User: The target is the branched-chain amino acid aminotransferase/4-amino-4-deoxychorismate lyase from Chamaesiphon.

Target sequence: MGNLYWYCGELIAADTIELKIDDPGLLYGATVFTTFKTATLSTYLYELHCDRLRFSIDDLDWCQPDWAKVRSGVAYLMPHFSILRVTIFFDGRELITGRELPPNLANWQQEGVTAIIADGQLTRSLSQHKTGNYLAPWLALKQARNNNIQEAILINDRGDWLETTTGNLWGYRDGCWYTPPLSAGILPGIARSQILATLIQQNRQVLEIEWTPAWVKDLESIGYSNSVIDFIPIHTVITPVGTLNYAASHPAIAEVRSL

Starting nanobody, numbered sequentially along the chain: EVQLVESGGGVVQPGGSLRLSCAASGFTFSDYGMYWYRQAAGIERELIASIRTSGKTYYVDSVKGRFTISRDNSENTMYLQMNSLRAEDTGLYYCAKSNLAMGIPSYRPEAINVWGQGTLVTVSS

Co-folded model of the target and the binder:
């Protein structure tokens, strides 16, 4: 997207990067990453994103980056981009790149999108981490886009709905919000954490339960969340056996829309 | 709905021991890392110990070797075994949970989403 990025302590005016041909980041996707909007980034949000990276790096027994360099790279790039991605290689190298918000974001947030159920073999590996081994979600999203569909819902081997290719799932029914549990094999999303906190603070009922194929038919409204798009309703889900419809303008959505 | 309830605080002499418990409800306990914080009079809450879903633990230097954090996922309960207690261990002890599920030591109190009410530990001669 941009022609300016930060790599290992340096601002670089280019849109290409040189990596060794045996770099595990290139060969195996041996990176972890996080993505956030720059306009709404607070010190609090920045630290949440960094904490998730620290967890993954420690849990995978990888090398921590120089966090002062990470902070400096973010600070230098923030004026230039609407979205930053922080990538940490297995050996602690930091790469920070920027891009712009999708031009249709406001329309998607207001009107909702269509999603398709992904092929059950397209699973996101090491699902509690946001790693560079992202081929399966990327293929699922590409398949959706080839059919003019904005997102794909990833499923487990039982057909339970887990997450979208880029975000966490949310559903509403009869006064209660629902999201899949972390034990189902989903990313502990930063936006997911914030929505949970908001619902609890507002005394709204929220439950973390598995989204089985039969149970999802009972939901009134669904959507997905991430740190870039905040919350997008899903009005239509295309499944192998038919189409499911959900309310994109349900009044309850206001409870989660303002992150 | 989501609740953390501490118990086991009390008055103890220096060198004594106490075992704190934190009963959790309203969420899938085994999916989340858990924390113990301490607040002495007139200061901010400070992290004491954390435990991940894997069982991996962290302790601040002032309690290493004296305190042991543990969890029983079947009982939805976290524990803090405190041995060789000192006067500076006096304070309110809180269990805590973040919605990010991690249990890492870099979490500041502002990153915590759920707090218990606290249980008072007094170490006095």
């Amino acid at each position: 997207m941009g022609n300016l990025y930060w790599y290992c302590g340096e601002l670089i005016a280019a849109d290409t990067i040189e990596l060794k041909i045996d770099d595990p980041g290139l060969l195996y996707g041996a990176t972890v990453f996080t993505t956030f909007k720059t306009a709404t980034l607070s010190t609090y949000l920045y630290e949440l994103h960094c904490d998730r990276l620290r967890f993954s790096i420690d849990d995978l027994d990888w090398c921590q980056p120089d966090w002062a360099k990470v902070r400096s790279g973010v600070a230098y790039l923030m004026p230039h981009f609407s979205i930053l991605r922080v990538t940490i290689f297995f050996d602690g190298r930091e790469l920070i790149t920027g891009r712009e918000l999708p031009p249709n974001l406001a329309n998607w947030q207001q009107e909702g999108v269509t999603a398709i159920i992904a092929d059950g073999q397209l699973t996101r590996s090491l699902s509690q981490h946001k790693t560079g081994n992202y081929l399966a979600p990327w293929l699922a999203l590409k398949q959706a886009r080839n059919n003019n569909i904005q997102e794909a819902i990833l499923i487990n081997d039982r057909g339970d709905w887990l997450e979208t290719t880029t975000g966490n799932l949310w559903g509403y029914r009869d006064g209660c919000w629902y999201t899949p549990p972390l034990s189902a094999g989903i990313l502990p999303g930063i936006a997911r954490s914030q929505i949970l906190a908001t619902l609890i603070q507002q005394n709204r009922q929220v439950l973390e339960i598995e989204w089985t194929p039969a149970w999802v038919k009972d939901l009134e409204s669904i959507g997905y969340s991430n740190s870039v798009i905040d919350f997008i309703p899903i009005h239509t889900v295309i499944t192998p056996v038919g189409t499911l419809n959900y309310a994109a303008s349900h009044p309850a959505i206001a409870e989660v829309r303002s992150l | 709905e989501v609740q953390l309830v501490e118990s086991g605080g009390g008055v103890v002499q220096p060198g004594g021991s106490l075992r704190l418990s934190c009963a959790a409800s309203g969420f899938t306990f085994s999916d989340y890392g858990m924390y113990w914080y301490r607040q002495a009079a007139g200061i901010e809450r400070e992290l004491i110990a954390s435990i991940r879903t894997s069982g991996k633990t962290y302790y601040v230097d002032s309690v290493k070797g004296r305190f042991t954090i543990s969890r029983d996922n079947s009982e939805n309960t976290m524990y803090l075994q405190m041995n060789s207690l000192r006067a500076e261990d006096t304070g309110l002890y809180y269990c805590a949970k973040s919605n990010l599920a991690m249990g890492i030591p870099s979490y500041r109190p502002e990153a915590i989403n759920v707090w218990g009410q606290g249980t008072l530990v007094t170490v006095s001669s």

All structures and binding effects here are predicted rather than measured.

What does the binder replacement I104→Y do in the first trial?

Reply: The variant is predicted to bind worse. I104, in CDR3, rests against target D51 and F55. The tyrosine variant cannot be placed reliably, so the cause is unclear, and the start remains the running best.

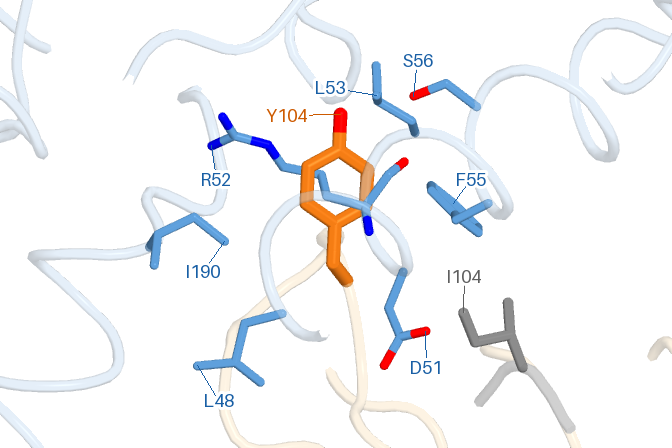
I104→Y is overlaid on the earlier pose, with the old side chain gray, the new one orange and target residues, including D51 and F55, blue. In every panel, a dashed line is a polar contact in that particular model; only those that persist from model to model count as bonds in the text.

User: What about N99→T, also in CDR3?

Reply: Predicted affinity falls sharply. N99 hydrogen-bonds to the backbone of target S193 and lies against S193 and L196. No dependable pose emerges for threonine, which may be too short to keep that bond.

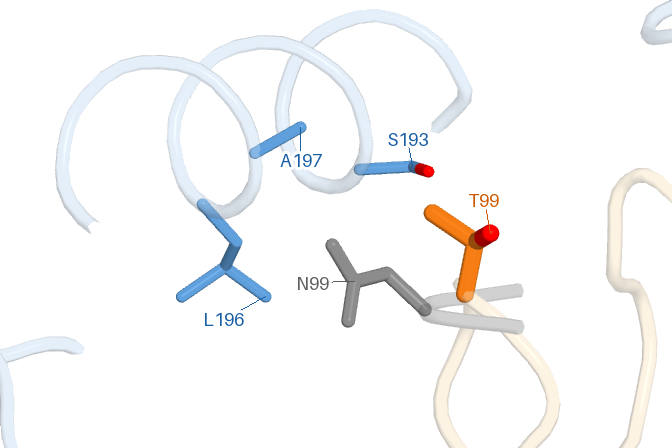
N99→T is overlaid on the earlier pose beside target S193 and L196.

User: And D31→G in CDR1?

Reply: Predicted binding is much weaker. D31 contacts target L182 and S183, hydrogen-bonding to the serine's side chain and backbone. The variant's placement is uncertain, but glycine has no side chain to supply those bonds.

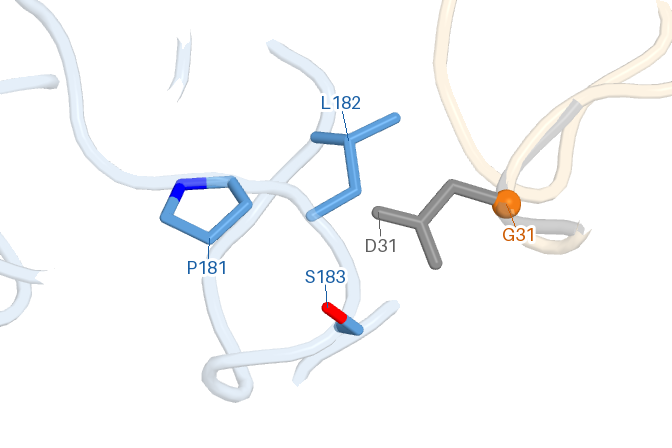
D31→G is overlaid on the earlier pose near target L182 and S183.

User: How does S106→L fare?

Reply: It is predicted to bind better and becomes the running best. Serine at this CDR3 position only grazes target D51, whereas leucine packs against it, and binder R108 gains a salt bridge to D51. The larger side chain may help settle the loop against this helix.

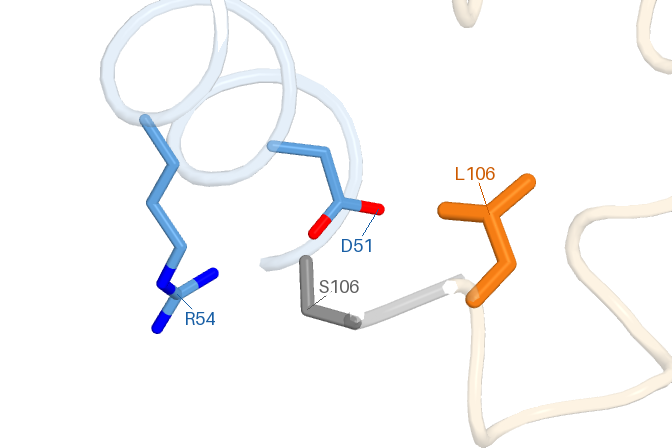
S106→L is shown with target D51 and R54.

User: With L106 in place, what does I104→V do?

Reply: The modelled interaction gets much weaker. Valine is a carbon smaller and may lose isoleucine's packing against target D51 and F55, though there is no trustworthy pose to confirm it.

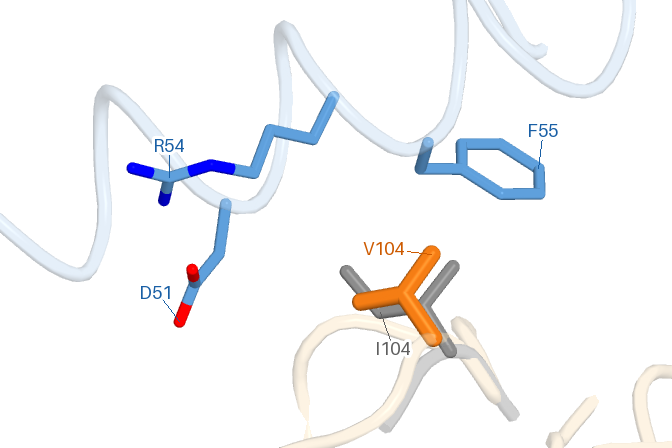
I104→V is shown with target D51, R54 and F55.

User: What happens with L100→S?

Reply: Predicted affinity falls steeply. L100, in CDR3, sits in a hydrophobic patch formed by target L48, P188 and I190. The variant's pose is unresolved, but a small polar serine would probably leave that patch poorly covered.

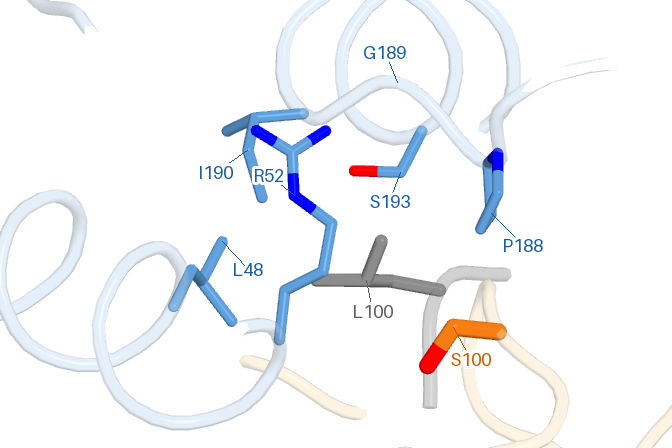
L100→S is overlaid on the earlier pose among target L48, P188 and I190.

User: And R108→Y?

Reply: It is predicted to bind far worse. R108, in CDR3, lies along target E47 and forms a salt bridge with D51. Tyrosine gives no reliable pose, and losing the positive charge beside these acids may contribute.

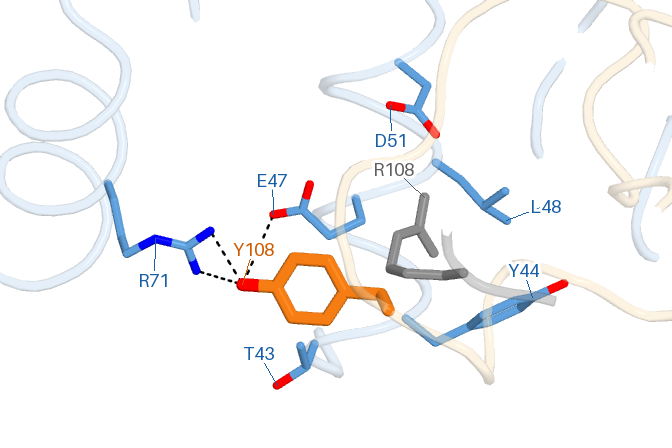
R108→Y is shown with target Y44, E47 and D51.

User: What does Y32→N do in CDR1?

Reply: Predicted binding is far weaker. Y32 presses against target L182 and E208 and hydrogen-bonds to E208. Asparagine probably lacks the reach and surface to do both, although its placement is uncertain.

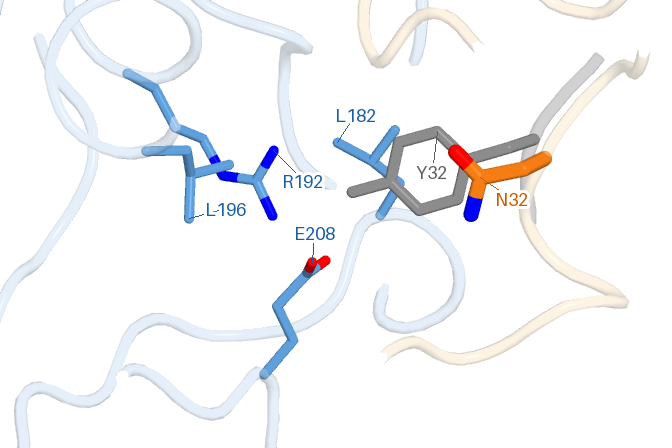
Y32→N is shown with target L182 and E208.

User: What about I104→P + N113→F, both in CDR3?

Reply: The modelled interaction gets far weaker. Beforehand, I104 contacts target D51 and F55, while N113 only brushes A197. Proline could distort the loop, but with no dependable pose and both replacements made together, neither can be singled out.

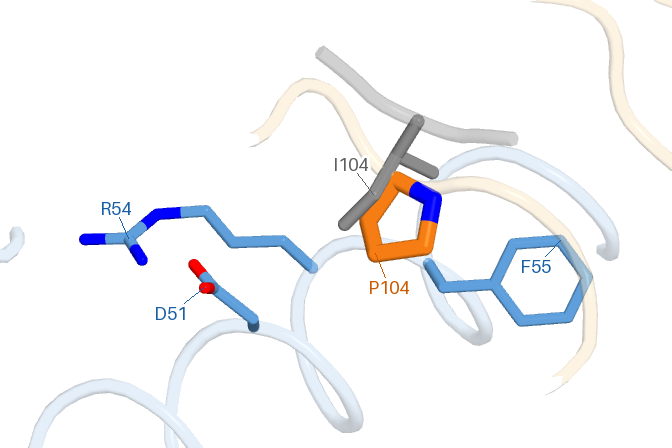
I104→P is shown with target D51, R54 and F55.

User: How does R108→H compare with the running best?

Reply: Predicted affinity falls a long way. Histidine is shorter than arginine and mostly neutral, so it is unlikely to keep the salt bridge to target D51. Its own contacts cannot be assigned with confidence.

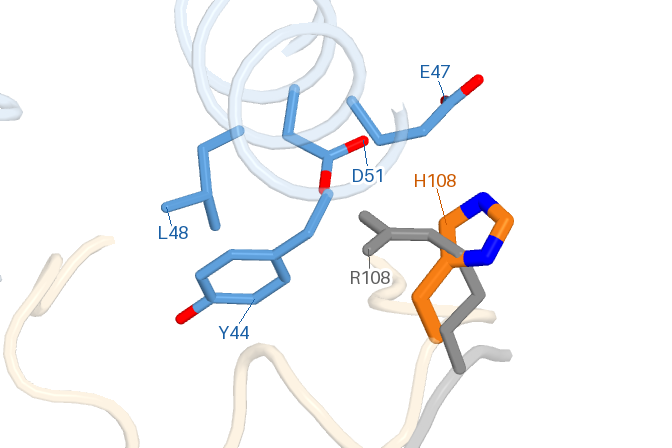
R108→H is shown with target E47 and D51.

User: What does I104→Y do on the design carrying L106?

Reply: It is predicted to bind far better and becomes the running best. Where isoleucine meets target D51 and F55, tyrosine spreads across R54, F55 and D58, a helix face that plausibly suits a broad ring. This replacement lowers predicted affinity in the starting design, which differs only at 106, so its benefit appears to depend on L106.

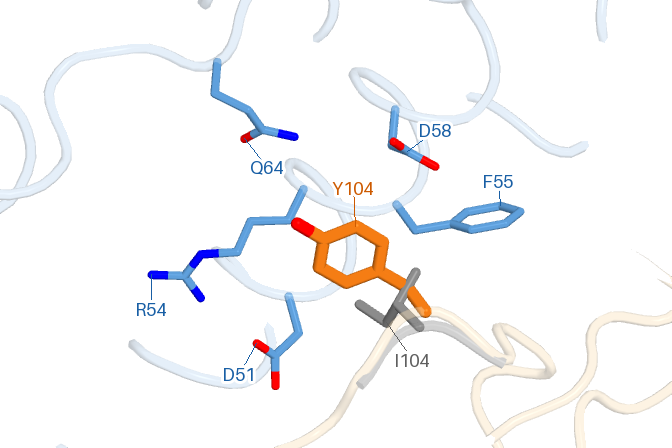
I104→Y is shown with target R54, F55 and D58.

User: And R108→N on that design?

Reply: Predicted binding is much weaker. Arginine's packing against target E47 and its salt bridge to D51 give way to no lasting contact, probably because asparagine is short and uncharged.

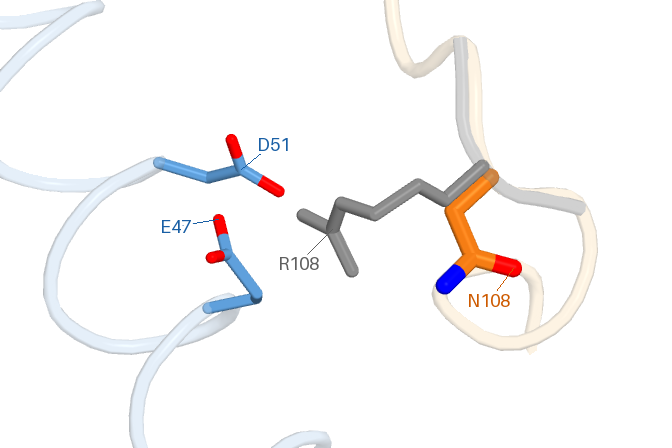
R108→N is shown with target E47 and D51.

User: What comes of T28→E + R52→F?

Reply: The pair is predicted to bind far worse. Binder R52, in CDR2, leans on target F55 and forms salt bridges with D58 and D59, while T28, in CDR1, skims target E208. Phenylalanine cannot make those bridges, and glutamate might repel E208. Either could matter, and the new pose is uncertain.

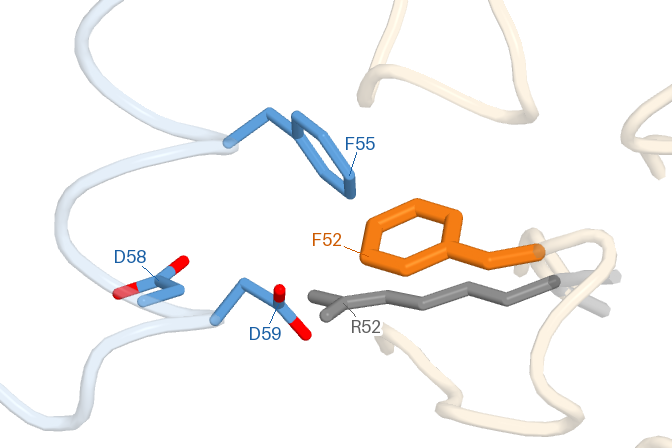
Binder R52→F is shown with target F55, D58 and D59.

User: What about T28→I?

Reply: Predicted affinity rises, making this the running best. Threonine hardly reaches target E208, but isoleucine packs against it, perhaps using the nonpolar part of the glutamate side chain.

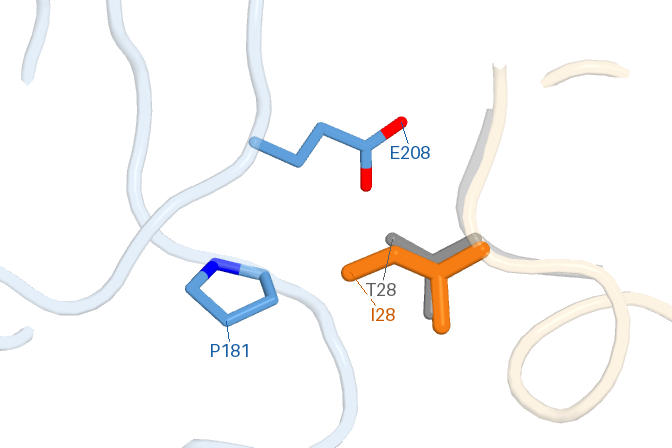
T28→I is shown with target P181 and E208.

User: And N113→D?

Reply: Predicted binding is about the same, so N113 stays. Both side chains only graze target Y44 and A197, which may be why the added charge matters little.

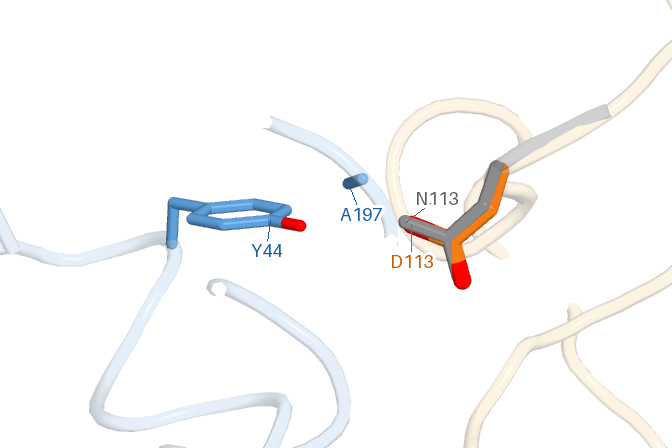
N113→D is shown with target Y44 and A197.

User: How does L100→Y + M102→G fare?

Reply: The modelled interaction is essentially unchanged, and the running best stands. Y100 keeps leucine's contacts with target I190 and S193 and adds L48 and D51, while binder N113 gains a hydrogen bond to S193. Meanwhile, G102 gives up methionine's packing against target D51, R52 and F55, leaving a faint touch on F55. Gains and losses may cancel, but neither replacement is tested alone.

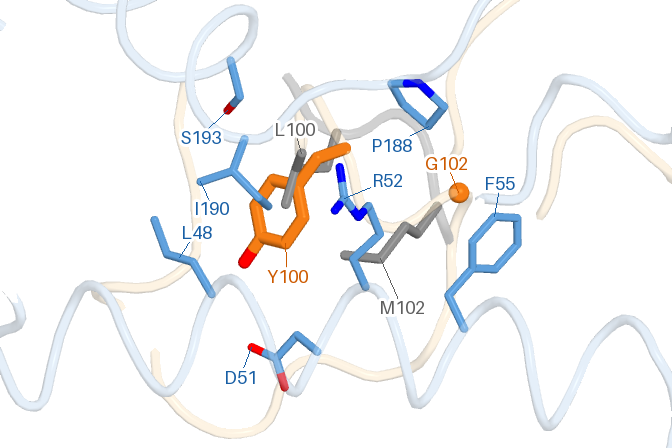
L100→Y + M102→G is shown with target L48, D51, F55 and I190.

User: What does A101→G + R108→S do?

Reply: Predicted binding is stronger, and both CDR3 replacements are carried forward. Position 101 only brushes target L182 before and after. R108 by now contacts target E47 without bridging to D51, and S108 makes no steady contact. Binder Y107 gains packing against E47 and a hydrogen bond from its backbone to D51, while framework V2 loses contact with target I200. The loop may be rearranging, but neither replacement can take the credit alone.

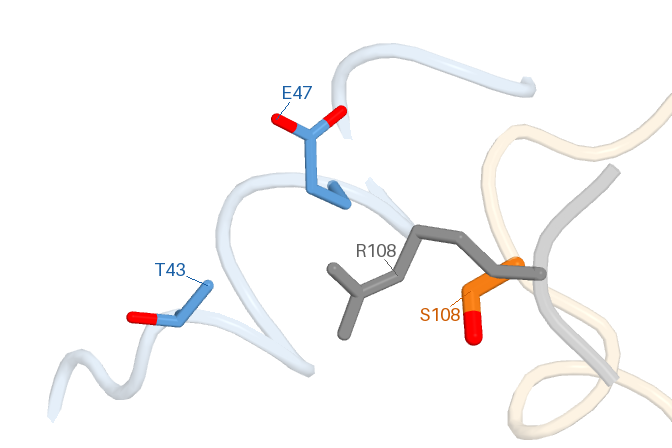
R108→S is shown with target T43 and E47.

User: Which design is best overall, and what does this target want from a binder?

Reply: The best carries T28→I + A101→G + I104→Y + S106→L + R108→S. It is predicted to bind far better than the start, with a confidently modelled interface.

Its sequence: EVQLVESGGGVVQPGGSLRLSCAASGFIFSDYGMYWYRQAAGIERELIASIRTSGKTYYVDSVKGRFTISRDNSENTMYLQMNSLRAEDTGLYYCAKSNLGMGYPLYSPEAINVWGQGTLVTVSS

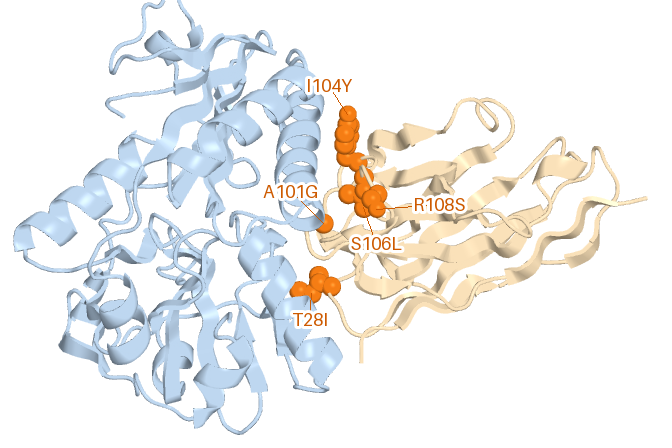
The whole final complex is shown with the target pale blue, the binder pale orange and side chains that differ from the start as orange spheres.

In CDR1, the predictions favor D31 hydrogen-bonding to target S183, Y32 offering its ring and hydroxyl to L182 and E208, and nonpolar I28 against P181 and E208. In CDR2, positive R52 and K56 meet the target's acidic D58 and D59 patch, though neither is tested alone.

In CDR3, they favor the N99 amide at the backbone of target S193 and a bulky residue at 100 over L48 and I190. M102, aromatic Y104 and hydrophobic L106 cover the target helix from D51 to D58, with tyrosine favored only alongside L106. Binder Y107 and E110 extend the interface to target E47 and Y44.

The predictions argue against glycine at binder position 31, asparagine at 32, threonine at 99, serine at 100 and valine at 104. They also disfavor replacing R108 while it bridges to target D51. Serine is favored there only as tested, together with G101, in a loop where Y107 contacts E47 and D51 instead.